An arginine projects from a short helix at the centre of this site, its positive charge met by antibody glutamates. It belongs to our target, a bacterial archease domain-containing protein.

Here is the target sequence: MTHDTYKYRFDESVPAQELEDTFMLAMLAVESLHGRSRVRMESRFNLDKARRTCVIDASTDVGSDLARIFTGFATKEYGERSVLIERSQPSGCACASKHRVAPAAEAGVAV

And here is the starting antibody Fv: VH: EVQLEQSGAELMKPGASVKISCKATGYNVNFPYMEWIKQRPGHSLEWIGEINLFSLEAYYNEKVKGKVTFTADASSNTAYMQLSSLTSEDSAVYYCARLSIKDNYWGQGTTLTVSS VL: DIELTQSPATLSVTPGDSVSLSCRASQSVDNDLHWYQQKSHESPRLLIKYASELMSGIPSRFSGSGSGTDFTLSINSVETEDFGVYFCQQIDDDYVTFGGGTKLDIK

In silico complex, binder last:
Amino acid sequence: MTHDTYKYRFDESVPAQELEDTFMLAMLAVESLHGRSRVRMESRFNLDKARRTCVIDASTDVGSDLARIFTGFATKEYGERSVLIERSQPSGCACASKHRVAPAAEAGVAV
Amino acid sequence: EVQLEQSGAELMKPGASVKISCKATGYNVNFPYMEWIKQRPGHSLEWIGEINLFSLEAYYNEKVKGKVTFTADASSNTAYMQLSSLTSEDSAVYYCARLSIKDNYWGQGTTLTVSS
Amino acid sequence: DIELTQSPATLSVTPGDSVSLSCRASQSVDNDLHWYQQKSHESPRLLIKYASELMSGIPSRFSGSGSGTDFTLSINSVETEDFGVYFCQQIDDDYVTFGGGTKLDIK
């Protein structure tokens, strides 16, 4: 089974409640981009604030944006040296491509 | 493996209030939302609403506004639904659930019987 | 609110028959239509996501099709464990909606 995941380990100096608050803000940002329905249906994550670990399933647009936003928030808030981030991506496979029309949760952000 | 464990069956009088619990156990579980669903005997599933387990904001089906209150306790991974001013129309099985294509889990249901 | 209308309400079949269950949405839901099975005295189980994608562990005799407003759940060669009630479900930001259900009974 192949997954696209982000794994985080935070230094123990990062307060557990601040870590949870930062994650909540990232979730709210993702919800603003995709809508509550998409977050409900497609988000998957495991935040263990006591162990200072987080795993985010990035195999959906919701999950990918959550990981990107949370990474940005966390590194700005605690510094890049306070967190180790490991991304696992699915291995390539000679399979037929598949197409799916994205629901109304498609939202662009102008940079 | 995640399990949603609900409190036991309730037998209540009209006019009373009841609080049903739903505890998430198993692998370190983070739900963005916990859903609540009602099913009267021989009827379809009826969505009551949801609570965001991080912000504790609740969203209710308009048809149950004023009847139902959702709360949660993050320290115990437990969500609660309180029903007030009970009538015989509240007699049903109530489910808590995670309604996701990634994690679709349902509690075992809590049967509420309201009779005079 | 989006309404989901399922038909027929009850379908009586003999094991080995092939059947189709209908779900009609009151307005387009694209492919955000999902199918559940509920056996007697059990919690619902998600069978099919996004109209046509089988969940892991669901037998290949189940299939789903449709988009927009008209959706079909098909069971090729019904088995005895397939009897129960089938619900379609739609989710949007404001509501989660279930259809009225189709009861699949032994003839």

The structures are all predicted, and every effect on binding is a computed judgement of a modelled interface, with nothing measured. Numbering runs sequentially along each chain.

That arginine is R40, in a stretch of the target from R36 to R44 rich in positive charge. Beside it, target M24, M27 and F45 form a hydrophobic patch. Each trial alters the current lead, initially our starting design.

We begin with heavy-chain P32A and N52Y, and the modelled interface deteriorates sharply. Alanine touches target F45 as proline did, while position 52 merely brushes the target before and after. Elsewhere, heavy-chain E35 loses its salt bridge to R40, but these contacts hardly explain so large a drop.

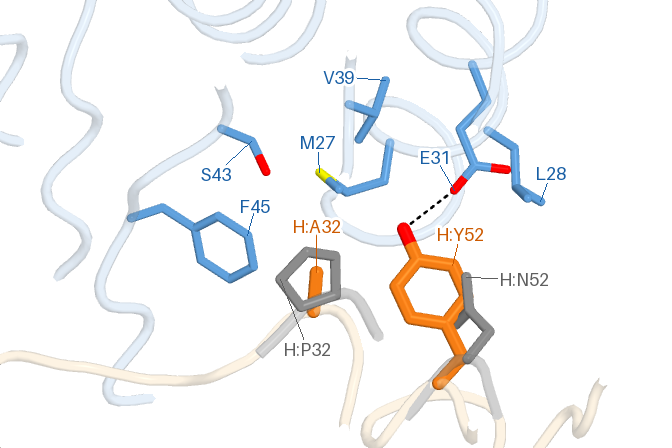
Heavy-chain P32A and N52Y near target M27, E31 and F45, with old side chains gray, new ones orange and target residues blue. Dashes in these pictures mark polar contacts in a single prediction; the text follows the consensus of the predictions, so the two can differ.

Trial two, heavy-chain F54I and D103N, is predicted to bind far worse. The phenylalanine lay against target F23, M24 and F45, and the aspartate paired with target R44. With the ring and the charge both gone, the complex cannot be placed reliably, so we have no new contacts to read.

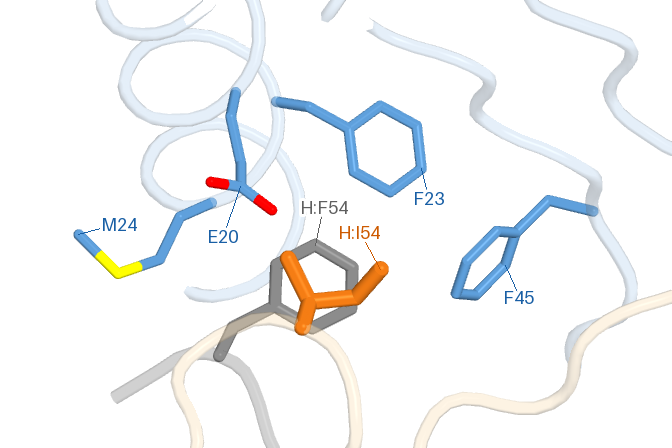
Heavy-chain F54I with target F23, M24 and F45.

Heavy-chain E50Y with L99Q is inferior by the score. The glutamate formed salt bridges with target R36 and R40. Tyrosine hydrogen-bonds to R36 and rests on R40, but cannot balance their charge, a plausible cost. Position 99 stays peripheral.

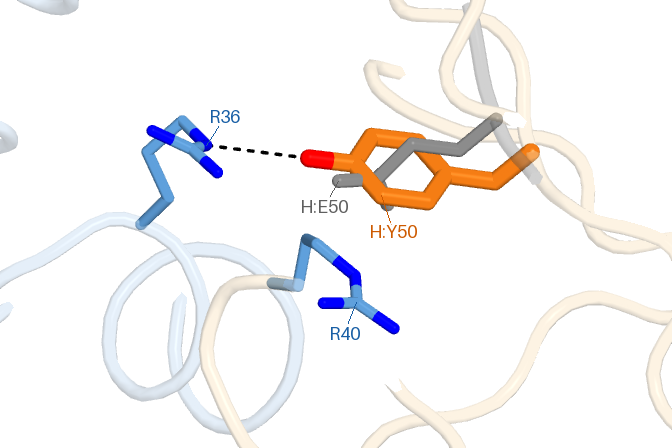
Heavy-chain E50Y with target R36 and R40.

Next, heavy-chain S100W and light-chain D92S are predicted to be strongly deleterious. The heavy-chain serine hydrogen-bonded to the backbone of target M41; tryptophan abandons that bond and leans on R44, and heavy-chain K102 loses its salt bridge to target D57. Light-chain position 92 keeps its backbone bond to R40, so I suspect the bulky ring.

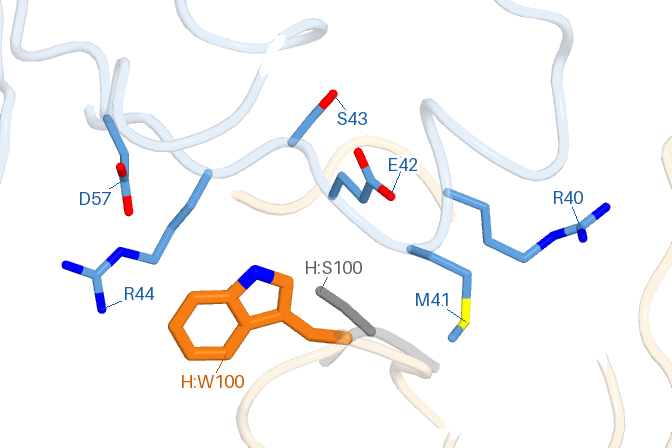
Heavy-chain S100W with target M41, R44 and D57.

Trial five combines heavy-chain S55N, I101W and D103S with light-chain D93E, and is far inferior by the score. Previously S55 grazed target M24, I101 sat against M41 and E42, D103 paired with R44, and D93 bonded to the backbone of R36 and S37. No dependable binding arrangement emerges now, and we cannot single out a cause.

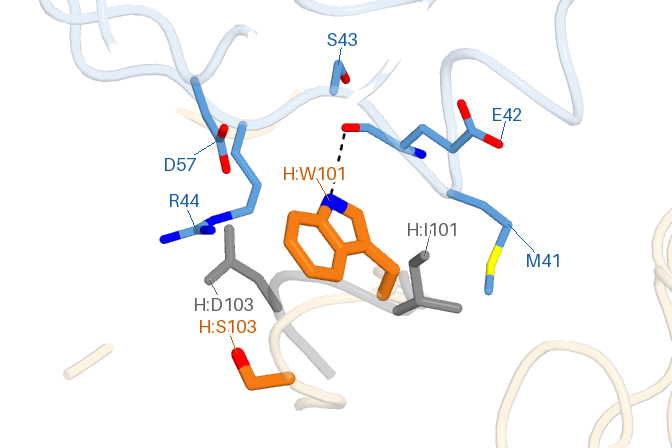
Heavy-chain I101W and D103S with target M41, E42 and R44.

With heavy-chain P32V and L99A plus light-chain Y50R and I91W, the modelled interface deteriorates. Valine extends from target F45 to M27 and V39, alanine stays marginal, and tryptophan retains the packing on R40 and M41. But where tyrosine hydrogen-bonded to target R38 and E42, arginine pairs with E42 while bringing positive charge close to R38. Repulsion may explain why light-chain D32 also loses R38. We still have the starting design as our lead.

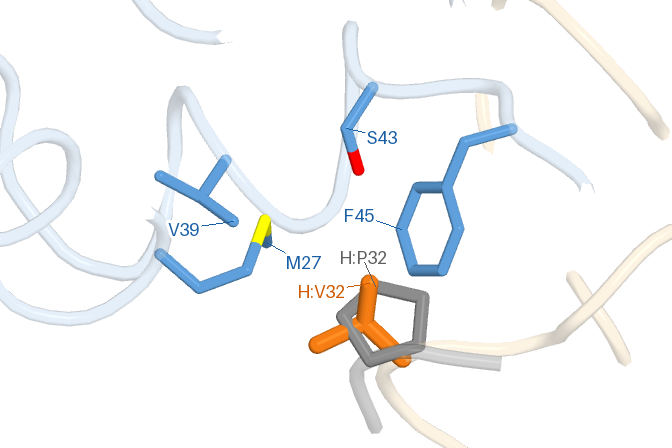
Heavy-chain P32V with target M27, V39 and F45.

Heavy-chain I101T and light-chain V96L are predicted to bind better. Threonine keeps isoleucine's backbone-to-backbone bond with target M41 and, though it gives up packing, adds a side-chain bond to that same backbone. Leucine packs against R40, which valine scarcely reached. The light-chain loop also rearranges its contacts: D92 releases R40, while D94 gains a salt bridge to R36 and a bond to the S37 backbone. Both substitutions enter the current lead.

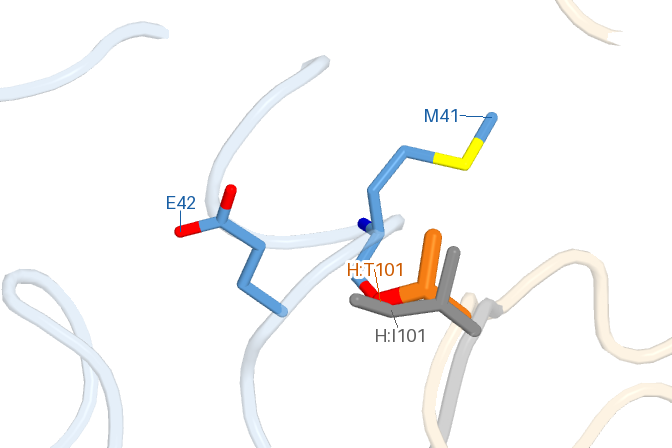
Heavy-chain I101T with target M41 and E42.

In trial eight, heavy-chain S100N and light-chain I91S, the modelled interface improves. By now the heavy-chain serine only rests on target M41, whereas asparagine also hydrogen-bonds to the backbone of R40, M41 and S43. An amide suits exposed backbone because it both donates and accepts hydrogen bonds. Light-chain position 91 keeps its contacts with S37 and M41, so asparagine is the likelier contributor. We carry both forward.

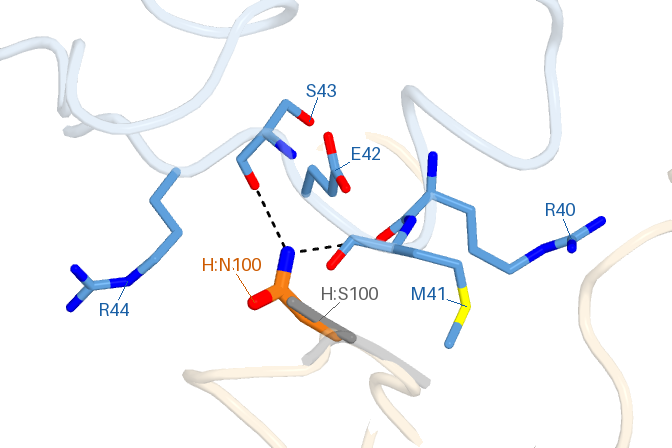
Heavy-chain S100N with target R40, M41 and S43.

Heavy-chain N100Y and T101I, together with light-chain D32Q and D94L, are predicted to bind much worse. Tyrosine lies along target E42 to R44 and bonds to D57, forfeiting asparagine's backbone bonds, and isoleucine lacks threonine's hydroxyl. On the light chain, the salt bridges to R38 and R36 disappear. Any of these polar losses could matter.

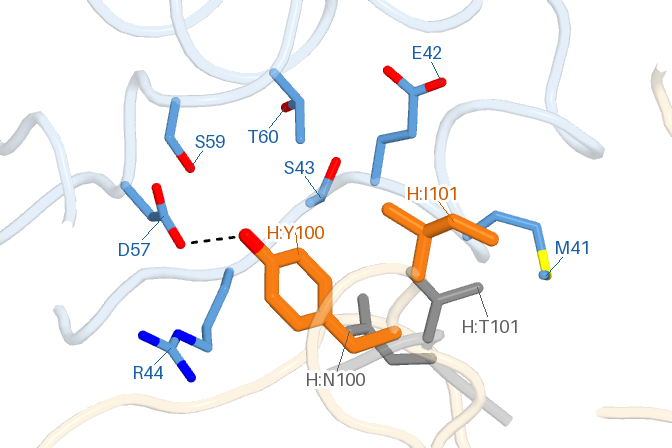
Heavy-chain N100Y and T101I with target M41, S43, R44 and D57.

Heavy-chain Y33F with S55T is predicted to be neutral. Phenylalanine loses the hydrogen bond to target E31, but stays against R36 and R40 and adds V39. Threonine packs on M24 and L28, where serine only skimmed M24. The tyrosine hydroxyl seems dispensable, unless the new packing compensates. Neither change is kept.

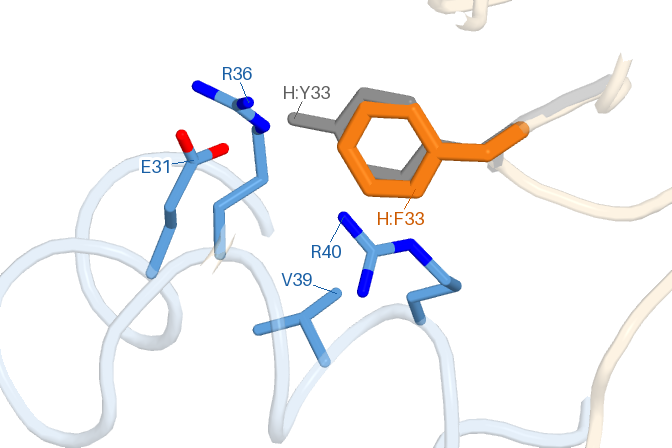
Heavy-chain Y33F with target E31, R36, V39 and R40.

Heavy-chain E35T and T101D also leave the score about level. Position 35 gives up its salt bridge to target R40. Aspartate at 101 keeps the backbone-to-backbone bond with M41 and pairs with R44, although it sits near negative E42 and heavy-chain D103 loses its own bridge to R44. Gains and losses may cancel, and the current lead stands.

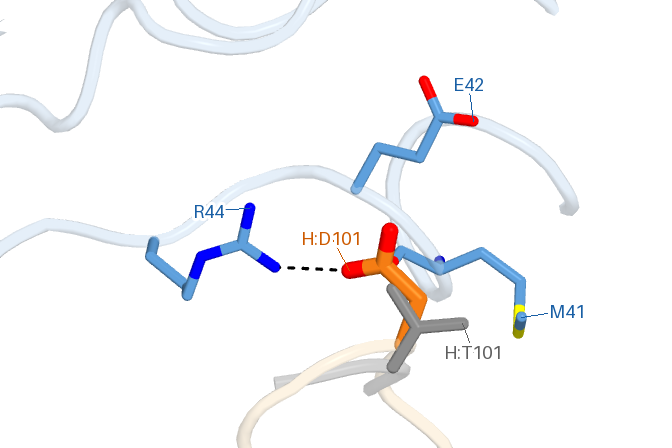
Heavy-chain T101D with target M41, E42 and R44.

Trial twelve, heavy-chain F54L and T101W with light-chain Y50K and D94Q, is predicted to be highly deleterious. Leucine keeps target F23 but loses E20, M24 and F45, suggesting that the patch needs a broad ring. Tryptophan removes threonine's side-chain bond to M41. Lysine replaces hydrogen bonds to R38 and E42 with like charge near R38, and glutamine drops the aspartate's hold on R36, S37 and R40.

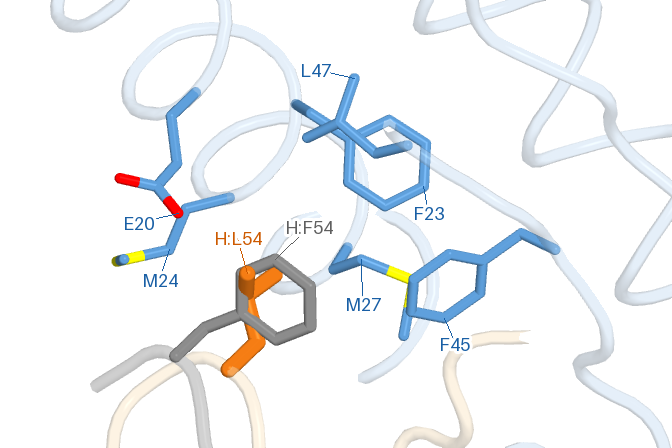
Heavy-chain F54L with target E20, F23, M24 and F45.

Heavy-chain L99T and light-chain D32N are predicted to bind worse. Position 99 remains on the fringe of target R40 and M41, while asparagine loses the aspartate's salt bridge to R38 and finds no lasting partner. Since the two are similar in shape, the missing charge is the natural suspect.

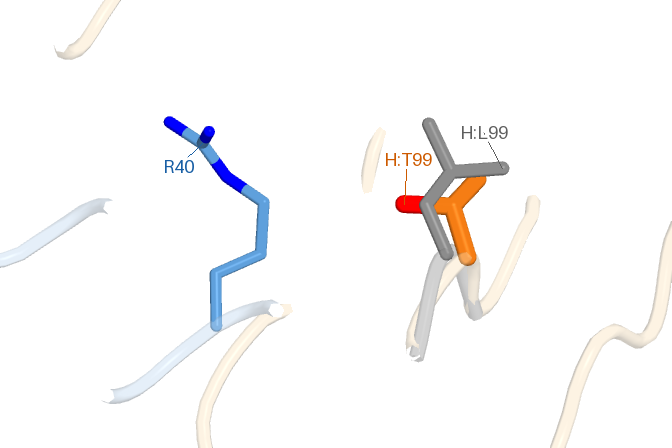
Heavy-chain L99T near target R40.

Now take heavy-chain V29F, P32L, Y33F and K102E, which together are superior by the score. Phenylalanine at 29 packs on target R44 and F45, where valine had no stable contact. Leucine keeps M27 and F45 but not V39, and F33 stays on R36 and R40 without the bond to E31. Glutamate sacrifices lysine's bonds to target D57 and S59, yet removes a positive charge beside R44. Added packing and reduced repulsion could both help, and all four join the current lead.

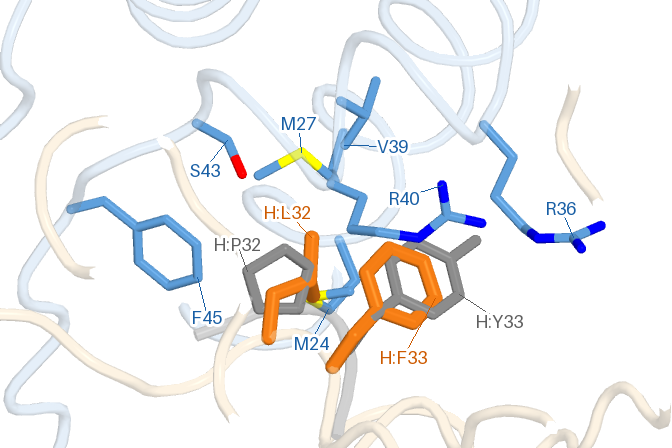
Heavy-chain P32L and Y33F with target M27, R36, R40 and F45.

Heavy-chain R98Q with light-chain D94S is inferior by the score. The arginine only grazed target S43 and R44, and glutamine makes no persistent contact. The clearer loss is at 94, where serine gives up the salt bridge to R36 and the bonds to S37 and R40. New contacts from light-chain S91 and D93 apparently fail to compensate.

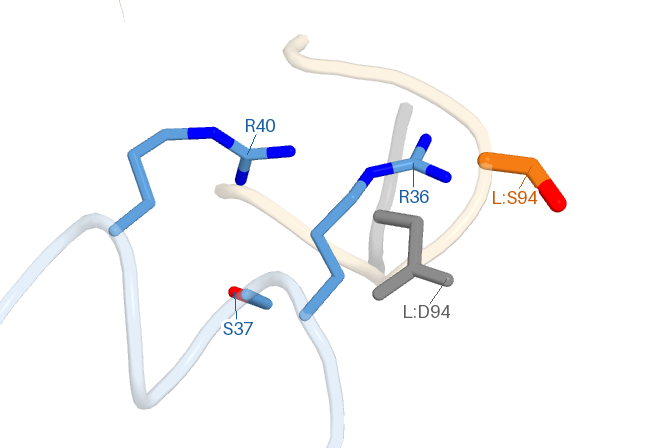
Light-chain D94S with target R36, S37 and R40.

So the best design is the one from trial fourteen, predicted to bind far better than the start, with a confidently modelled interface. It carries heavy-chain V29F, P32L, Y33F, S100N, I101T and K102E, and light-chain I91S and V96L.

Here is its sequence: VH: EVQLEQSGAELMKPGASVKISCKATGYNFNFLFMEWIKQRPGHSLEWIGEINLFSLEAYYNEKVKGKVTFTADASSNTAYMQLSSLTSEDSAVYYCARLNTEDNYWGQGTTLTVSS VL: DIELTQSPATLSVTPGDSVSLSCRASQSVDNDLHWYQQKSHESPRLLIKYASELMSGIPSRFSGSGSGTDFTLSINSVETEDFGVYFCQQSDDDYLTFGGGTKLDIK

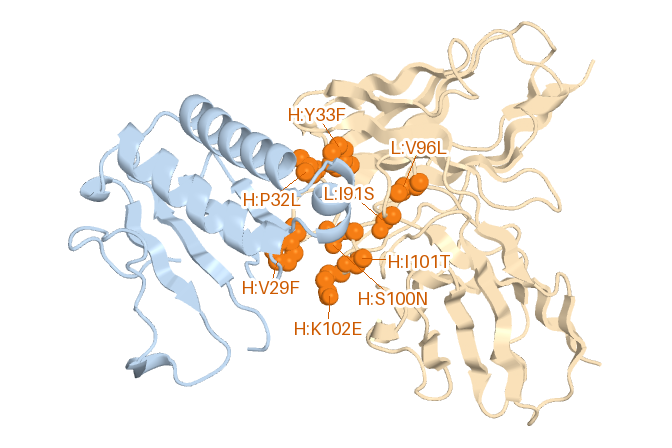
The whole final complex, with the target pale blue, the binder pale orange and side chains that differ from the start as orange spheres.

What does this target want? Substitutions always came in groups, so the lessons for single positions are inferences. The predictions favor acids facing its arginines: heavy-chain E50 at R36 and R40, heavy-chain D103 at R44, light-chain D94 at R36 and light-chain D32 at R38. Heavy-chain E35 also pairs with R40, but looks more negotiable.

They favor small polar side chains along the target backbone from R40 to S43, particularly heavy-chain N100 and T101. And they favor hydrophobic cover: heavy-chain F54, L32 and F29 around target F45, with heavy-chain F33 and light-chain L96 against R40.

They argue against large aromatics at heavy-chain 100 or 101, against trading the ring at heavy-chain 54 for an aliphatic side chain, and against neutralizing the light-chain aspartates at 32 and 94. Finally, they favor keeping light-chain Y50 over a positive residue, which would face the like charge of target R38.